# Side-chain substitutions in a minibinder against ribosomal protein bL9

A helical tyrosine, flanked by a second tyrosine one turn away, marked the centre of this site on large ribosomal subunit protein bL9.

Target sequence: MKVLFVKEVQGTAKAGDVKEVSPGYARNYLLPKRLAVVADDRAVEQIKQREEANRRRVEKALTEAREAAARLKKLTVTIYAKTGEGGRLFGSVTNADIATQLKREAGLDIDKRKIEVEPPIKSLGPHEVTVQLHTEVTETLRVVVAAQ

Starting 90-residue minibinder: SPMSEGERLERLAELYEEFVRELGDDEVSREFLREFRRKFERARRGGMTFRNRRELFKALGKYIQYFEEKGRLSDRLEDIFVEALIILDQ

The predicted pose of the binder on its target:
Amino acid sequence: MKVLFVKEVQGTAKAGDVKEVSPGYARNYLLPKRLAVVADDRAVEQIKQREEANRRRVEKALTEAREAAARLKKLTVTIYAKTGEGGRLFGSVTNADIATQLKREAGLDIDKRKIEVEPPIKSLGPHEVTVQLHTEVTETLRVVVAAQ
Amino acid sequence: SPMSEGERLERLAELYEEFVRELGDDEVSREFLREFRRKFERARRGGMTFRNRRELFKALGKYIQYFEEKGRLSDRLEDIFVEALIILDQ
């Protein structure tokens, strides 16, 4: 009996899987527990189409992350800030400031939570921050802090 | 009505012996019986915790599917697996 799993079943299948299972397994456990439904050809085809669309979406996301990384590698972002003695900032340059400037200078929409400022930027001059663009894609960004 | 933890453990012990009677002496059958017994003994000593139940579910779900795919899931063996799954899901 071919079934479509609507929930994960430990050891048997993940949600979205279509598998041949024994009739008694389906009839006495999987179907009554609403862990799976009887799969027909239309249901199987719909799942294949959804899996293909998801695969394309994942590949597109990874490709876009790599393209953004290549742009970041060539980019230097300039932030103007007020200073006191010795070029020390009155505050610090935040990940939000960097995200705003990335959008302004390069048209890159990057979630500020993906920008790691470590150590804190408290002085003029060049700095480097880390941008997590994807699970598998991380890049450094050059940030120059200049006197306002 | 739902079985007590002690009743579930006692019935699972009986089902283990039924598995022993229904399975052959081949390597995969021995692997299943060893895995199930080990996880059952952990549940017997440590209780029917979420983790101990999940480990037993995983073993049952893996091997019922394996025996079906190999054409080795008799009606009796299927019934033993299904009863064990129902007991764990209470």

The target's Tyr25 and Tyr29 lay in a helical stretch running from Pro23 to Lys33. Ser22, a strand from Lys19 to Val21 and a loop from Gln10 to Thr12 completed the site, which the binder met with its third and fourth helices. All structures and binding effects described here were computed, and only experiments could confirm them.

## 1. Leucine in place of Lys62

Leucine in place of the binder's Lys62 lowered predicted affinity relative to the start. The lysine, on helix 3, had rested against the target's Gly11 and shared a backbone hydrogen bond with it. The variant could not be placed reliably. Leucine has the same backbone groups, so the side chain presumably mattered too.

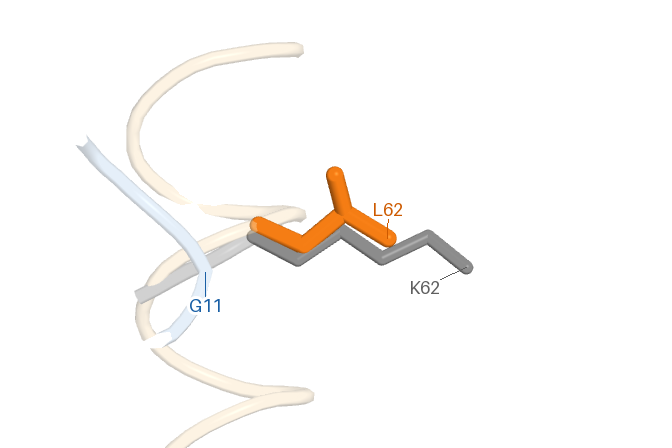
Leucine in place of Lys62 near target Gly11, with the old side chain gray, the new one orange and target residues blue. Throughout, dashed lines are the polar contacts of just the one model drawn; only those that persist from model to model count as bonds in the text.

## 2. Proline in place of Leu85, threonine in place of Asp89

With proline in place of Leu85 and threonine in place of Asp89, predicted affinity fell sharply. These helix 4 residues had supplied packing against both target tyrosines and a salt bridge to target Lys33. No dependable pose emerged. Proline disrupts helices and threonine lacks a charge, so either could have been responsible.

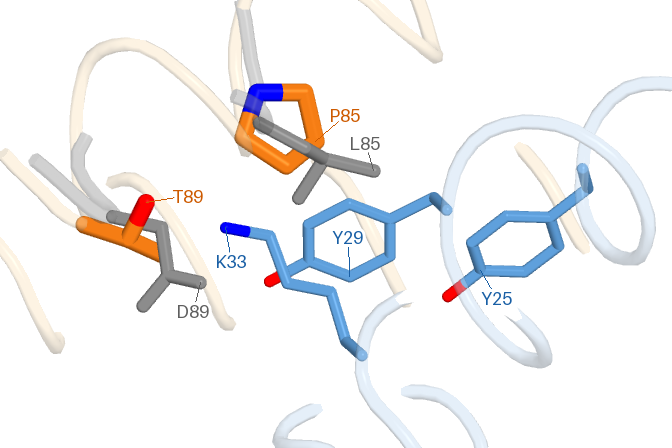
Proline in place of Leu85 and threonine in place of Asp89, laid onto the earlier pose beside target Tyr25, Tyr29 and Lys33.

## 3. Methionine in place of Ile64, isoleucine in place of Leu85

The variant with methionine in place of Ile64 and isoleucine in place of Leu85 underperformed in silico. The original residues had met target Tyr25 from helices 3 and 4. Both replacements were hydrophobic, suggesting a problem of shape, but the pose was uncertain and this variant could not separate them.

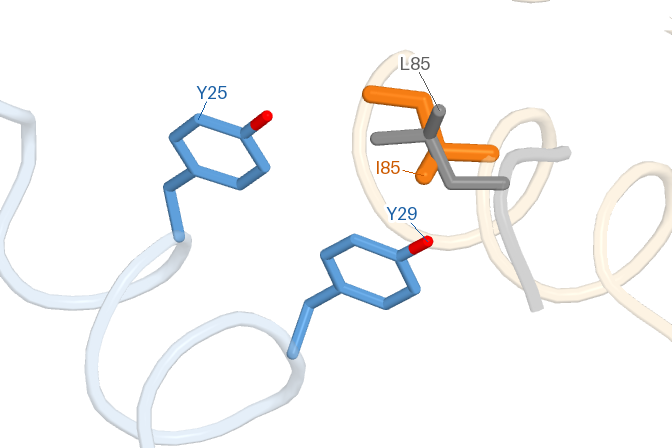
Isoleucine in place of Leu85, with target Tyr25 and Tyr29.

## 4. Glutamine in place of Val82, lysine in place of Leu85

Glutamine in place of Val82 and lysine in place of Leu85 had a strongly negative predicted effect. On helix 4, valine had touched target Asn28 and leucine both tyrosines. The pose was unresolved, but polar groups would plausibly be costly to bury there.

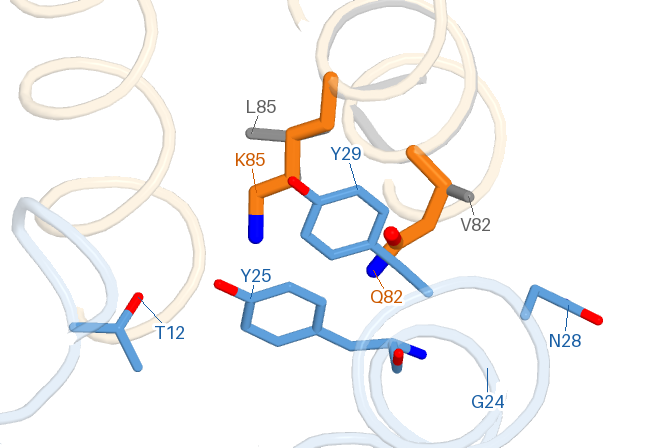
Glutamine in place of Val82 and lysine in place of Leu85, laid onto the earlier pose near target Tyr25, Asn28 and Tyr29.

## 5. Leucine in place of Asp89

Leucine in place of Asp89 decreased predicted affinity steeply. Near the end of helix 4, the aspartate had paired with target Lys33. Leucine cannot form that salt bridge, which probably explained why no reliable pose remained.

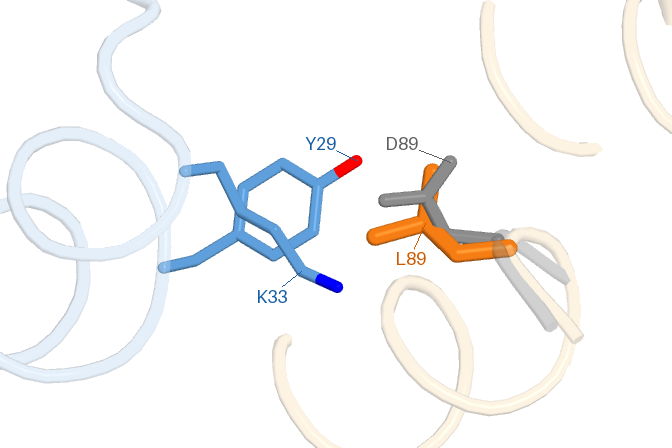
Leucine in place of Asp89, laid onto the earlier pose beside target Tyr29 and Lys33.

## 6. Histidine in place of Arg54

Histidine in place of Arg54 left predicted affinity essentially unchanged and was not kept. Both side chains lay against target Gln10, so this helix 3 contact apparently did not require arginine's length.

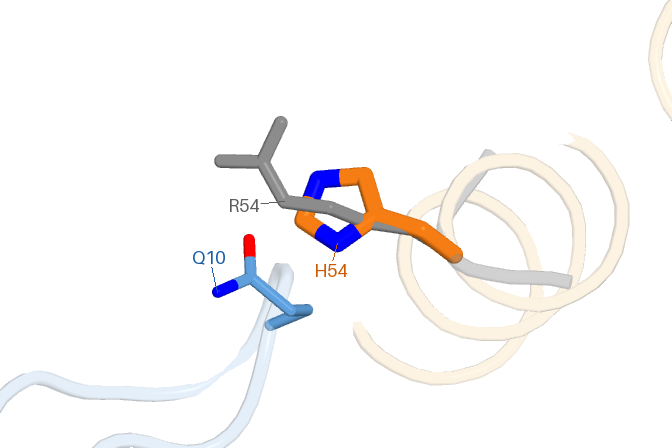
Histidine in place of Arg54, with target Gln10.

## 7. Tryptophan in place of Gly61

With tryptophan in place of Gly61, the binder underperformed badly in silico. The glycine's backbone had hydrogen-bonded to target Thr12, with helix 3 close to the loop. The variant had no trustworthy pose, perhaps because the bulky ring prevented that close approach.

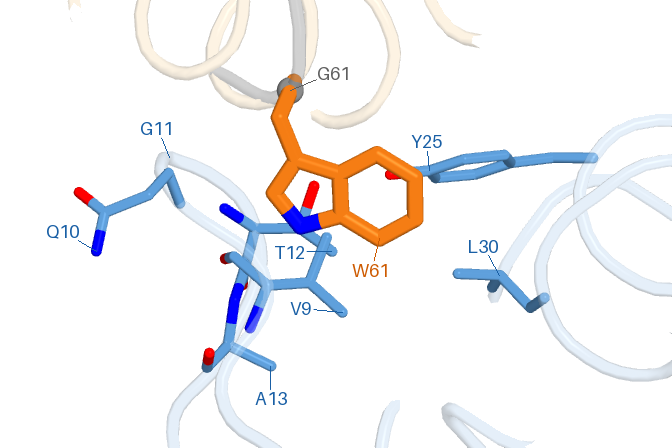
Tryptophan in place of Gly61, laid onto the earlier pose near target Val9 through Ala13, Tyr25 and Leu30.

## 8. Glutamine in place of Ile64

Glutamine in place of Ile64 caused a large fall in predicted affinity. Isoleucine had offered target Tyr25 a branched, nonpolar surface from helix 3. Although the new pose was uncertain, a polar amide was likely a poor substitute against the ring.

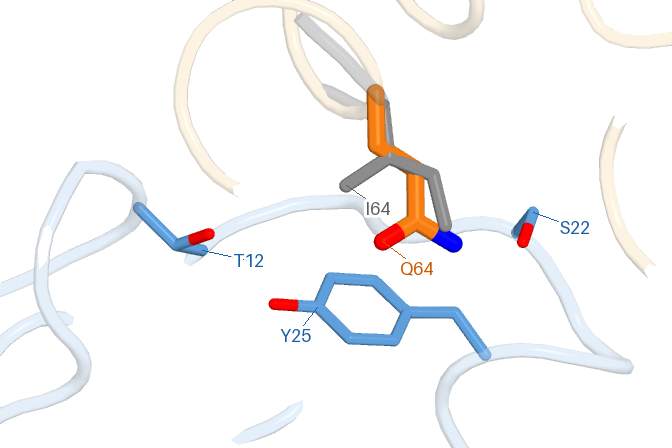
Glutamine in place of Ile64, laid onto the earlier pose with target Thr12, Ser22 and Tyr25.

## 9. Methionine in place of Arg54, glutamine in place of Ile86

For methionine in place of Arg54 and glutamine in place of Ile86, the predicted effect was severely negative. Arginine had contacted target Gln10, and isoleucine, on helix 4, target Tyr29. The variant could not be positioned with confidence. The earlier tolerance of histidine at 54 cast suspicion on the polar glutamine, though neither substitution was isolated.

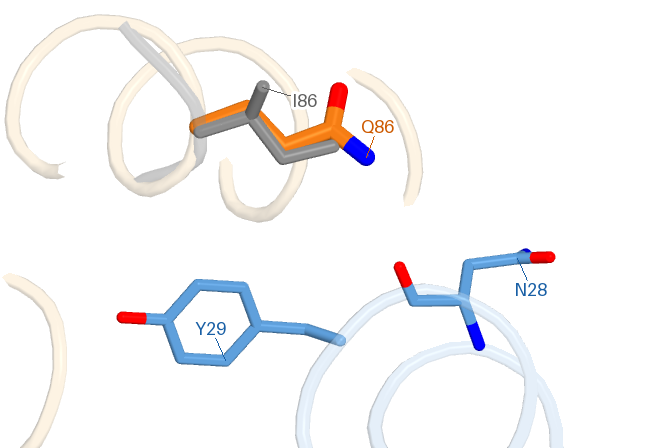
Glutamine in place of Ile86, laid onto the earlier pose beside target Asn28 and Tyr29.

## 10. Isoleucine in place of Leu85

Isoleucine in place of Leu85 raised predicted affinity, and this variant replaced the start as the running best. Like leucine, it nestled against both target tyrosines. The binder's Phe57 gained contacts with target Val9 and Tyr29, and its Lys58 with Gln10, while its Val82 and Ile86 lost their packing on Asn28 and Tyr29.

Branching nearer the backbone may have let the helices settle differently. The result also implicated methionine in variant 3, alone or through the pairing.

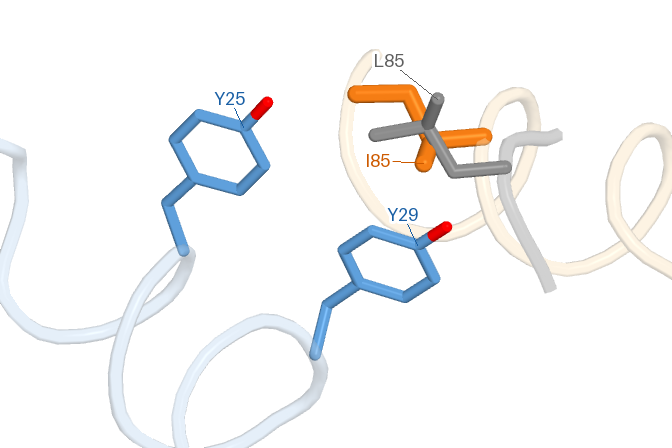
Isoleucine in place of Leu85, beside target Tyr25 and Tyr29.

## 11. Arginine in place of Phe50, aspartate in place of Glu78

With arginine in place of Phe50 and aspartate in place of Glu78, the variant outperformed the running best in silico, and both were carried forward. On helix 4, aspartate kept glutamate's hydrogen bonds to target Ser22 and the Gly24 backbone, with less packing. The binder's Gln65 also gained contact with target Thr12.

A shorter acid may have suited the start of the target helix, where backbone NH groups are exposed. Position 50, on helix 3, made no lasting target contact in either form, but could have contributed indirectly.

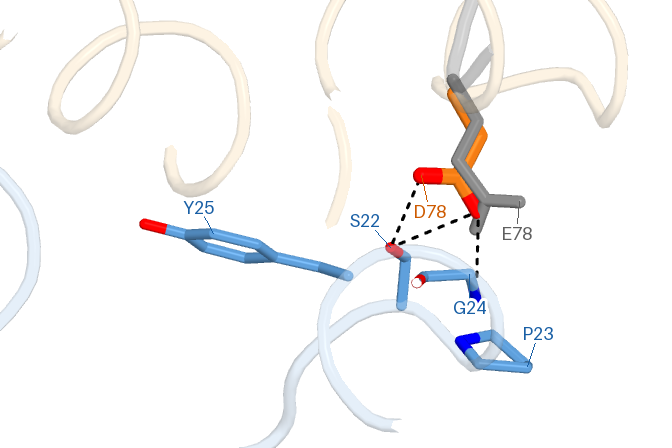
Aspartate in place of Glu78, with target Ser22 through Tyr25.

## 12. Lysine in place of Phe57, glutamate in place of Asp78

Lysine in place of Phe57 and glutamate in place of Asp78 sent predicted affinity far down. The binder adopted a different pose. On helix 3, lysine retained none of phenylalanine's packing on target Val9, Gln10 and Tyr29, while position 78 traded its hydrogen bonds for contact with target Val37. Weakening two attachment points together may have dislodged the binder.

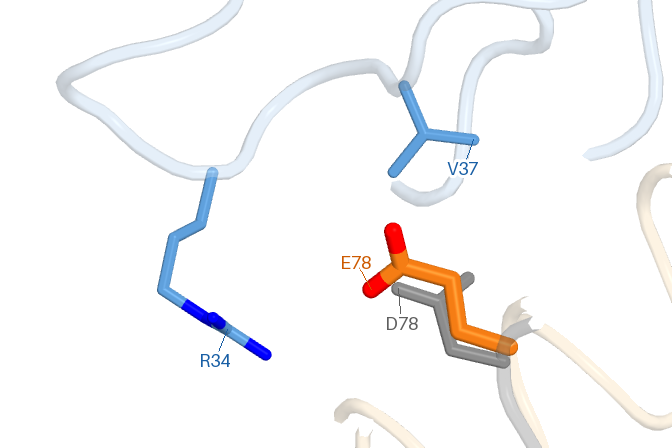
Glutamate in place of Asp78 near target Arg34 and Val37, with the old binder laid onto the new pose.

## 13. Aspartate in place of Glu68, leucine in place of Asp78

Aspartate in place of Glu68 and leucine in place of Asp78 greatly decreased predicted affinity. Glu68, on helix 3, had lain against target Val21 and Ser22, and Asp78 had hydrogen-bonded to Ser22 and Gly24. No convincing pose remained. Leucine's side chain cannot accept hydrogen bonds, a likely cost, although the shorter reach at 68 may also have hurt.

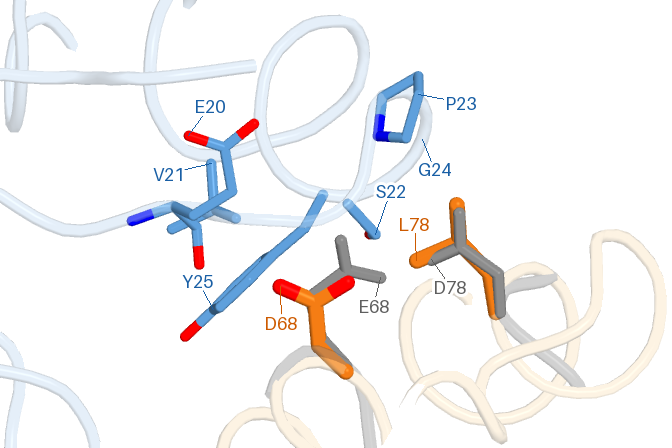
Aspartate in place of Glu68 and leucine in place of Asp78, laid onto the earlier pose along target Glu20 through Tyr25.

## 14. Lysine in place of Phe57, phenylalanine in place of Glu68

Lysine in place of Phe57 and phenylalanine in place of Glu68 had a positive predicted effect, and both entered the running best. Phe68 covered target Glu20 as well as Val21 and Ser22, whereas Lys57 gave up its predecessor's packing and only grazed target Gln10. The binder's Val82 regained target Asn28, and its Lys62 lost the backbone bond to Gly11.

A broad ring replacing a negative charge near Glu20 plausibly drove the gain, though it was not tested alone. Lys57 was evidently tolerable in this setting.

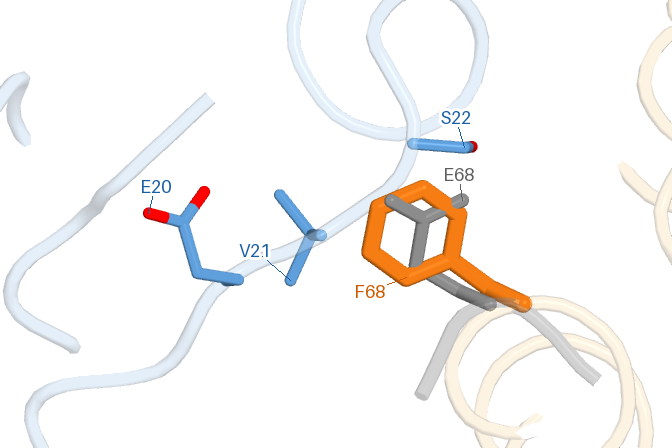
Phenylalanine in place of Glu68, with target Glu20, Val21 and Ser22.

## 15. Isoleucine in place of Gly61, leucine in place of Ile86

With isoleucine in place of Gly61 and leucine in place of Ile86, predicted affinity fell. Position 61 exchanged its backbone bond to target Thr12 for packing on Val9 and Tyr29, while position 86 still only brushed Asn28 and Tyr29. The binder's Glu69 gained a salt bridge to target Lys19, but its Arg54, Lys58 and Lys62 lost their loop contacts. As with tryptophan, bulk at 61 probably held the loop away.

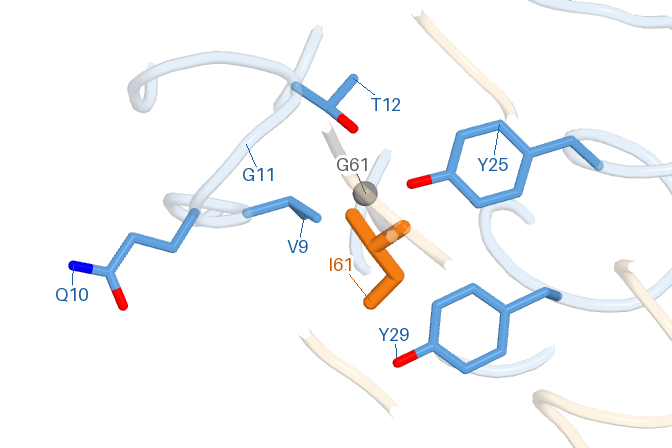
Isoleucine in place of Gly61, with target Val9 through Thr12, Tyr25 and Tyr29.

## 16. Phenylalanine in place of Tyr66, tyrosine in place of Phe68

Phenylalanine in place of Tyr66 and tyrosine in place of Phe68 had a roughly neutral predicted effect, so the running best stood. On helix 3, position 66 had no steady target contact before or after, and either ring at 68 covered target Glu20 through Ser22. The hydroxyl groups seemed to matter little.

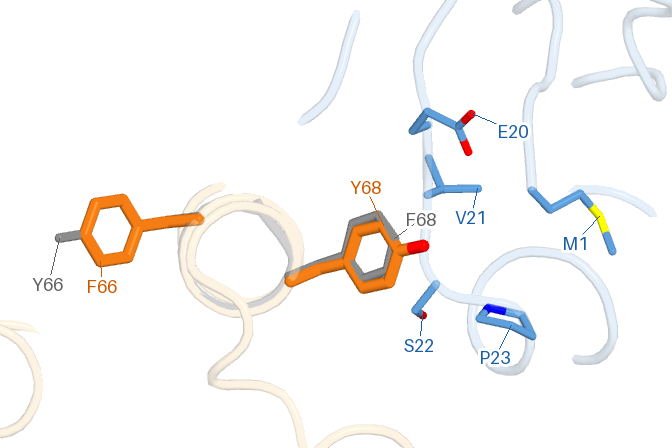
Phenylalanine in place of Tyr66 and tyrosine in place of Phe68, with target Met1 and Glu20 through Pro23.

## 17. Tyrosine in place of Phe68, serine in place of Asp78

The variant with tyrosine in place of Phe68 and serine in place of Asp78 underperformed by a wide margin in silico. The pose shifted, both positions lost steady target contact, and the binder's Gln65 and Ile85 came off target Thr12 and Tyr25. Since Tyr68 had just been tolerated, the likelier cause was serine: short and uncharged, it did not reproduce aspartate's hydrogen bonds to target Ser22 and the Gly24 and Tyr25 backbone.

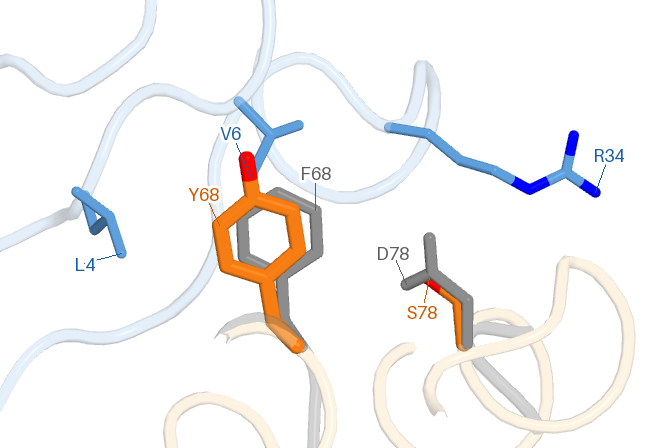
Tyrosine in place of Phe68 and serine in place of Asp78, with target Leu4, Val6 and Arg34 and the old binder laid onto the new pose.

## The resulting design

Variant 14 was the overall best and far outperformed the start in silico. It carried Arg50, Lys57, Phe68, Asp78 and Ile85, and its interface was predicted with confidence.

Final sequence: SPMSEGERLERLAELYEEFVRELGDDEVSREFLREFRRKFERARRGGMTRRNRRELKKALGKYIQYFFEKGRLSDRLDDIFVEAIIILDQ

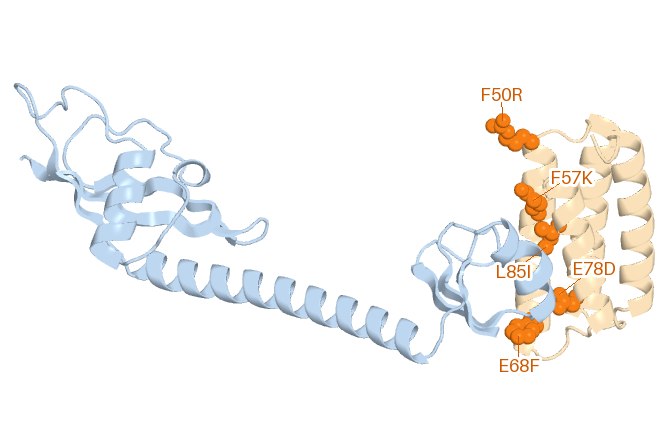
The whole final complex, with the target pale blue, the binder pale orange and side chains that differ from the start as orange spheres.

## What this target wants from a binder

The predictions favored branched hydrophobic side chains against the target's tyrosines: isoleucine at binder positions 64 and 85, with Val82 alongside. They also favored an acid on each side of that patch, with Asp78 hydrogen-bonding at the start of the target helix and Asp89 pairing with target Lys33.

On helix 3, the best variants in silico laid an aromatic ring at 68 over target Glu20 through Ser22. They kept Gly61, Lys62 and Gln65 against the target loop, with Gln65 also bonding to the backbone of target Glu20. Positions 54 and 66 tolerated histidine and phenylalanine, respectively.

The predictions disfavored bulk at 61, leucine at 62, a polar residue at 64 and loss of the acid at 89. Paired substitutions argued, less directly, against methionine at 64, proline at 85, polar residues at 82, 85 or 86, and an uncharged side chain at 78.